Interviewer: The target is small ribosomal subunit protein uS17: MSNIGIDVKAPENVCEDPNCPFHGTLSVRGQIFEGIVTSDKGHDTIVIKREVTGYISKYERYEKRTTSLVAHNPACIKAKVGDTVKVMECRPISKTKSFVVIEKTENLE

The starting nanobody, numbered sequentially along its chain, is: QLQLVESGGGLVQAGGSMRLSCAASRNIERYLMGWHRQAPGKQRELVAKIIYENTDYADSVKGRFTISRDNTKNTVYLQMNSLKVEDTAVYYCAAQDILTGQKYWGQGTQVTVSS

Co-folded model of the target and the binder:
């Protein structure tokens, strides 16, 4: 159990980011979303892709589709392109950024 | 069940260029693709990876190597420029399914850089 009250591995490095859920004042809430980092080019920001199941009313059935989320990338985590990450909802850090990375798993190590 | 076959390796002079190819047995669009290398007596190391349009490189190859992909040919490339003797290694193509986490490896292709 980490210091944010969620069963995730806390990062080993300490950061000074006020928007870090572990080392700053940012609170997280809601469910954990998981996805693959597809862009890490923004300042302290990543884009992730994840598969979701969406209801398609025209065909009255569920289909899988891919969505993107923009998340804050704390310096103590520093997720990169290709990593699998877990994110949680937080207060809007910016207009389009209301998720924060809480854990990463490196792929193709 | 994904099969990866590397080609394009061989002997090259230091300062030269070489392009490696990795042919996949099926569509690779949703895979995290990468190149690793292993020099004699050394651990296998990641060289480059690509997912969709985004790339990442090992520090030792930044500015010299470029990974790219052609999804219509199910092929990943590694363009290697300004080659150094220390780039000598067996180069492996790797893939990881981003939904299941399953990893796949090619058999490798030898790259030898002579001084």

Designer: All the structures and binding effects we discuss are computed predictions, not measurements.

Interviewer: Is there any binding benefit from M33F in the binder?

Designer: No predicted benefit, and no harm. In CDR1, methionine and phenylalanine alike only graze target L108. Binder I51 gains contact with target V81, while binder Q96 loses a hydrogen bond to the L108 backbone. M33 stays.

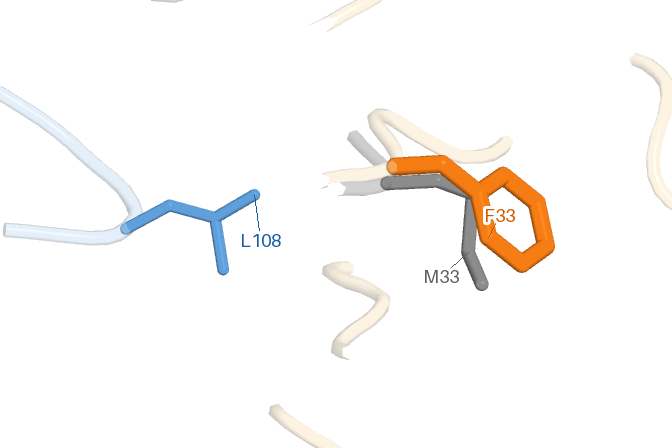
M33F beside target L108, with the old side chain gray, the new one orange and target residues blue. Dashes in these pictures mark polar contacts in a single prediction; the text follows the consensus of the predictions, so the two can differ.

Interviewer: Do Y52D, T55I and A95S together reduce binding?

Designer: Yes, predicted binding falls. Y52 in CDR2 rests against target T38 and K49, whereas binder T55 and A95 hardly reach the target. Losing the aromatic ring may be the cost, but the mutant has no reliable pose to confirm that.

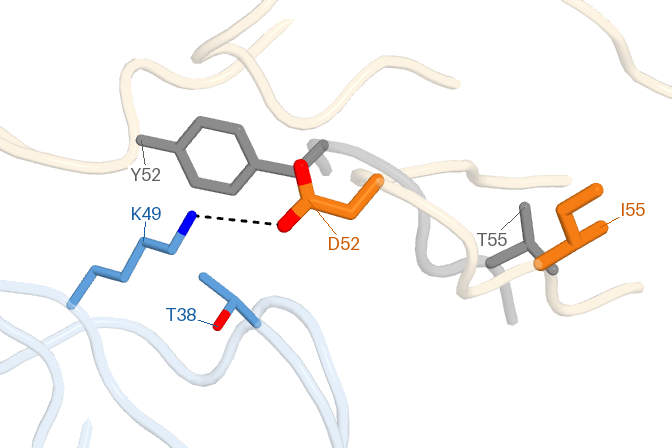
Y52D and T55I, with target T38 and K49.

Interviewer: Would you estimate that K103N improves, impairs or maintains binding?

Designer: It likely impairs it. K103 in CDR3 only brushes target L108, and the asparagine cannot be placed confidently, so the contacts don't explain the loss.

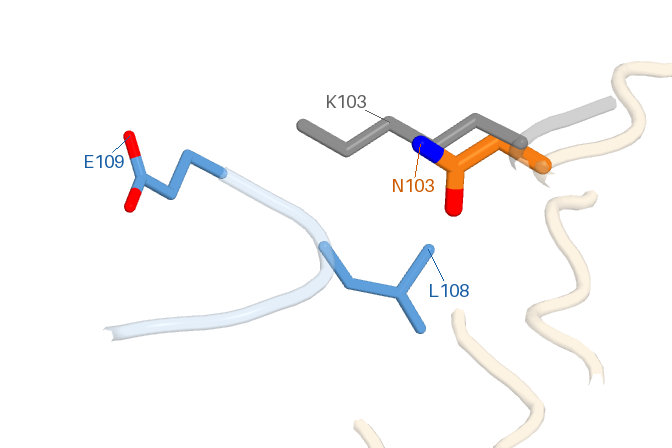
K103N, with target L108 and E109.

Interviewer: How would you characterise the impact of Q96Y on the bound state?

Designer: Its predicted stability is about the same. Like glutamine, tyrosine at this CDR3 position lies against target N107 and L108, but it hydrogen-bonds to N107 instead of the L108 backbone. Binder D56 also loses its salt bridge to target K80. A ring seems tolerated here, though this one isn't kept.

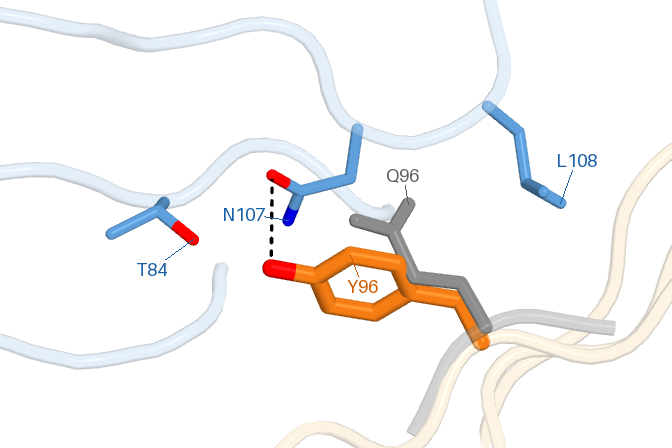
Q96Y, with target T84, N107 and L108.

Interviewer: Do M33F, Y52I and T55V reduce the binder's affinity?

Designer: Yes, they reduce the predicted affinity, and no dependable pose emerges. M33F alone is neutral, which points toward the CDR2 substitutions. Perhaps neither isoleucine nor aspartate replaces tyrosine's broad face against target T38 and K49, but both mutants also alter binder T55.

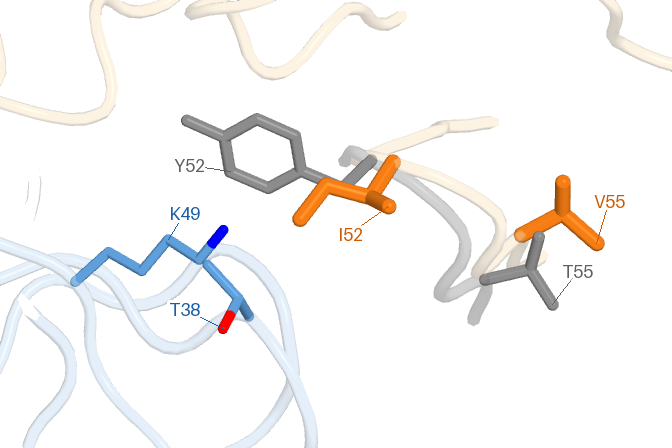
Y52I and T55V, with target T38 and K49.

Interviewer: Any benefit from K49N, Q96V and L99K?

Designer: None, they're a large predicted liability. Beforehand, binder K49 in CDR2 and Q96 hydrogen-bond to the target backbone at V81 and L108 respectively, and L99 in CDR3 leans on target E51. The new geometry is uncertain, but asparagine may be too short for the first bond, and valine's side chain cannot make the second.

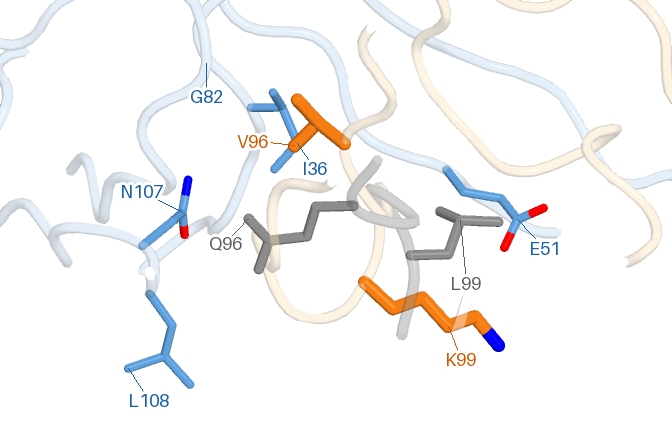
Q96V and L99K, with target I36, E51, G82, N107 and L108.

Interviewer: Does A95E with K103N reduce binding?

Designer: Yes, modelled binding weakens. Both original CDR3 residues merely skim target L108, and the mutant has no trustworthy placement. The shift toward negative charge might be unwelcome near target E109, but K103N is unfavourable alone, so the role of A95E is unclear.

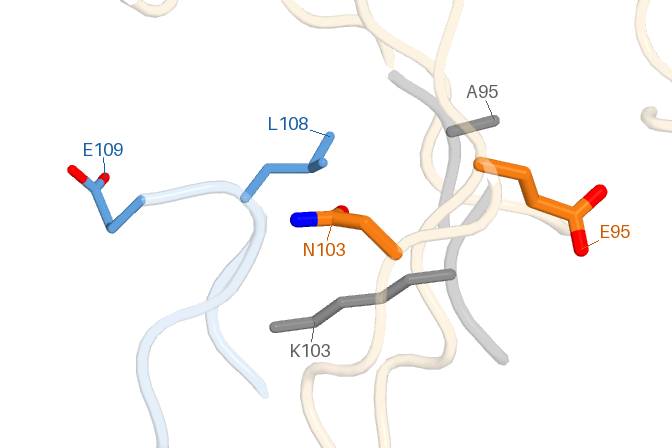
K103N and A95E, with target L108 and E109.

Interviewer: What's your estimate for N54T, A95F and Q96W?

Designer: They likely impair binding. N54 in CDR2 hydrogen-bonds to the backbone of target T38 and sits against T38, S39 and V81. Branched threonine may fit poorly there, or two large CDR3 rings may crowd target L108. With no clear pose, I can't separate these possibilities.

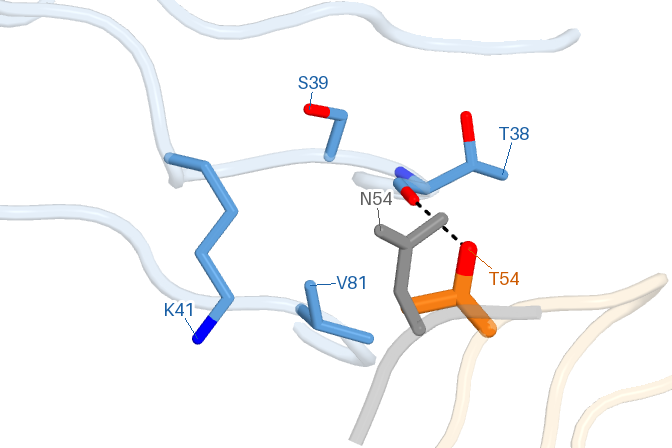
N54T, with target T38, S39, K41 and V81.

Interviewer: How do L32I, N54H and T55I affect the bound state?

Designer: It's predicted to be destabilised. L32 in CDR1 nestles against target G82, N107 and L108. Isoleucine branches closer to the backbone, and histidine adds bulk beside target T38, so either could disturb the fit, though their contacts are unresolved. The starting nanobody remains the best design so far.

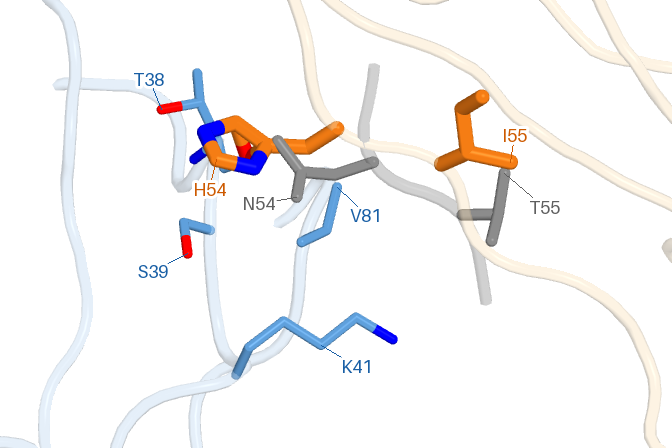
N54H and T55I, with target T38, S39, K41 and V81.

Interviewer: Do Q96F and L99N reduce affinity?

Designer: No, they raise the predicted affinity. F96 keeps the contact with target N107 and L108 while giving up the backbone hydrogen bond, and N99 only grazes target E51. Phenylalanine plausibly suits the nonpolar L108, and asparagine may suit a charged neighbour better than leucine does. Neither is isolated, and both carry forward in the best design so far.

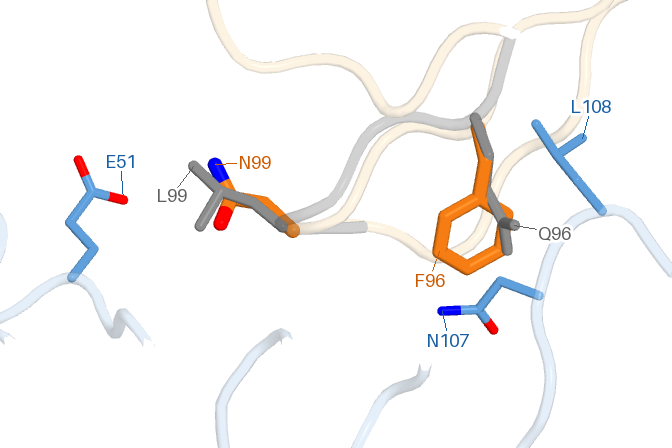
Q96F and L99N, with target E51, N107 and L108.

Interviewer: On that design, is there any benefit from A94W, A95E and F96P?

Designer: None, they're a severe liability in the prediction. The ring against target N107 and L108 disappears, and no convincing pose remains. Proline restricts the backbone, while tryptophan and glutamate replace small alanines with little or no target contact, so CDR3 may lose its shape.

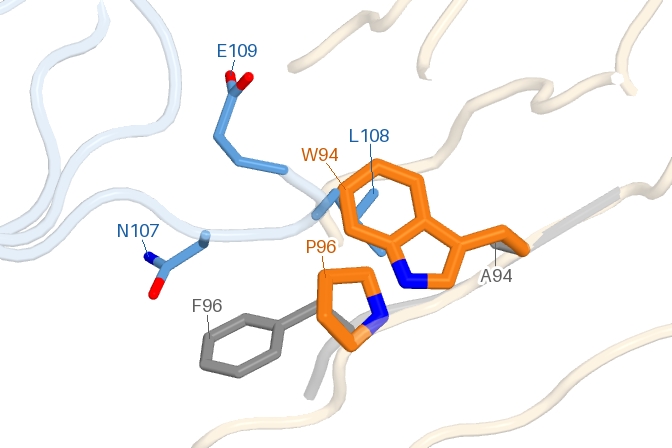
F96P and A94W laid onto the earlier design's pose, with target N107, L108 and E109.

Interviewer: Does A94K alone reduce binding?

Designer: Yes, predicted binding drops sharply. Binder A94 scarcely meets target L108, so lost contact is a poor explanation, and the lysine's placement is uncertain. Since the tryptophan mutant also fares badly, I infer that this position has little room.

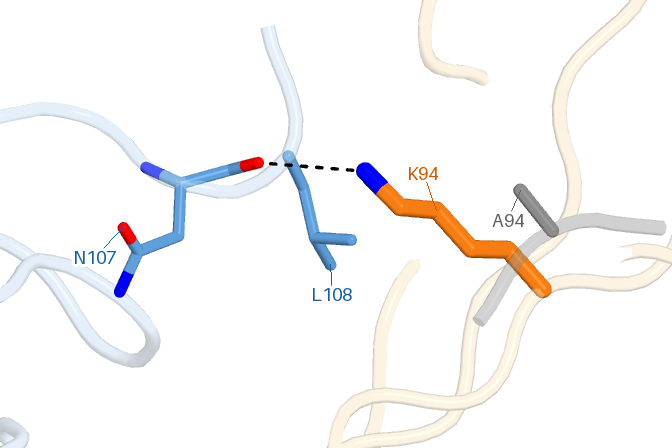
A94K, with target N107 and L108.

Interviewer: Would L32W with N54Y improve, impair or maintain binding?

Designer: It likely impairs it greatly. In the best design so far, L32 fits against target G82 and L108, and N54 still bonds to the target T38 backbone. Large aromatics may overfill either site, although the mutant yields no firm pose to show which.

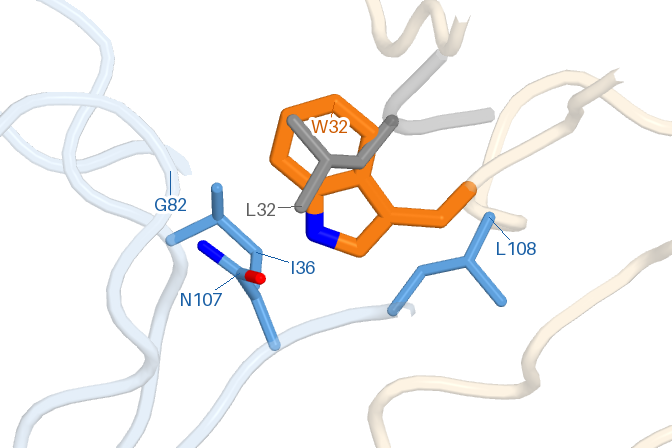
L32W, with target I36, G82, N107 and L108.

Interviewer: How would you characterise the impact of I51L?

Designer: The modelled bound state is stabilised. This CDR2 side chain shifts from target I36 to T38 and V81. Binder K49 gains packing against V81, binder Y52 trades packing for a hydrogen bond with target K49, and binder R30 loses its hydrogen bond to target T66. Leucine's shape may seat the loop better, and this becomes the best design so far.

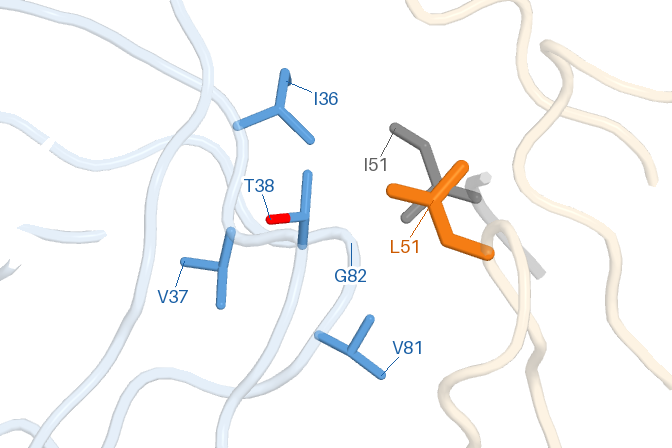
I51L, with target I36, V37, T38, V81 and G82.

Interviewer: Do L51I, N54G and G101R reduce affinity?

Designer: No, computed affinity rises, and all three carry forward. Position 51 returns to target I36, and G54 gives up the bond to the target T38 backbone. In CDR3, R101 hydrogen-bonds to target N107, where glycine has no steady contact.

Elsewhere, binder R30 gains a salt bridge with target E51, binder L32 regains target N107, and binder Y52 returns from bonding to packing with target K49. Binder K49 loses its packing with target V81 and a salt bridge with target D83. Arginine's reach or glycine's flexibility may outweigh undoing a favourable substitution, but neither can take the credit alone.

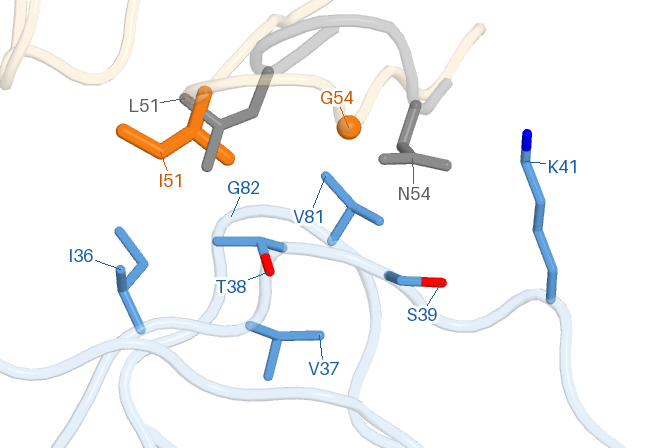
L51I and N54G, with target residues including I36, T38, S39 and V81.

Interviewer: Any binding benefit from L32S?

Designer: None, it's a major predicted liability. Serine hydrogen-bonds to target E109 but gives up leucine's packing against G82, N107 and L108. The binder's framework H36 loses its hold on L108 and bonds to the E109 backbone instead, while binder K49 loses a salt bridge to E109. New packing by binder R30 and Y52 apparently cannot make up for this, so L32 stays.

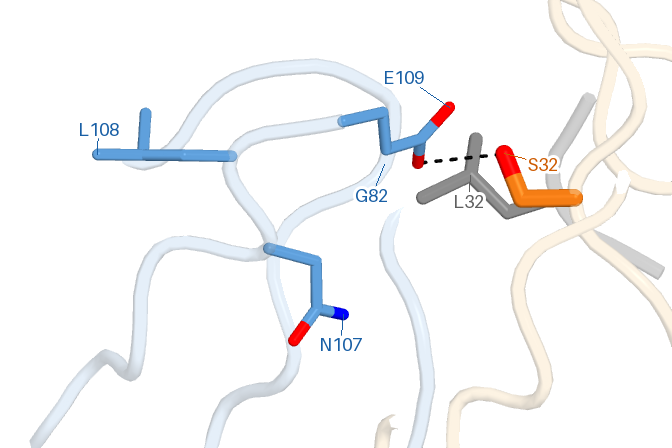
L32S, with target G82, N107, L108 and E109.

Interviewer: Which design ranks highest overall?

Designer: The one carrying N54G, Q96F, L99N and G101R: QLQLVESGGGLVQAGGSMRLSCAASRNIERYLMGWHRQAPGKQRELVAKIIYEGTDYADSVKGRFTISRDNTKNTVYLQMNSLKVEDTAVYYCAAFDINTRQKYWGQGTQVTVSS

Its predicted binding is far better than the starting nanobody's, with moderate confidence in the modelled interface.

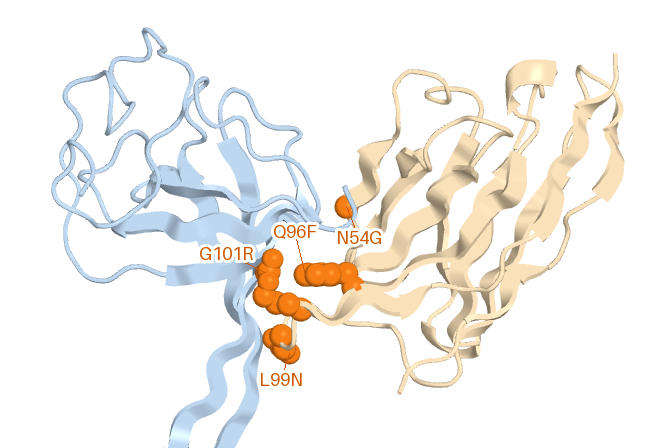
The whole final complex, with the target pale blue, the binder pale orange and side chains that differ from the start as orange spheres.

Interviewer: What does this target want from a binder?

Designer: The predictions favour nonpolar packing around target N107 and L108, from leucine at binder position 32 and phenylalanine at 96, supported by hydrogen bonds from H36 and R101. The case for L32 is clearest, since a single substitution tests it.

Along the target's strands, they favour aliphatic side chains at binder 51 and 98 near I36, and tyrosine at 52 against T38 and K49. Leucine at 51 beats isoleucine in their one direct comparison, but is untested alongside G54 and R101.

Polar partners complete the modelled interface. Binder R30 and N99 meet target E51, binder E53 and D56 pair with target K49 and K80 respectively, and binder K49 reaches target E109 and the V81 backbone.

The predictions disfavour serine at 32, lysine at 94 and asparagine at 103. Less certainly, because those substitutions come in groups, they argue against removing Y52, putting proline at 96, or adding bulk at 32, 54, 94 or 95.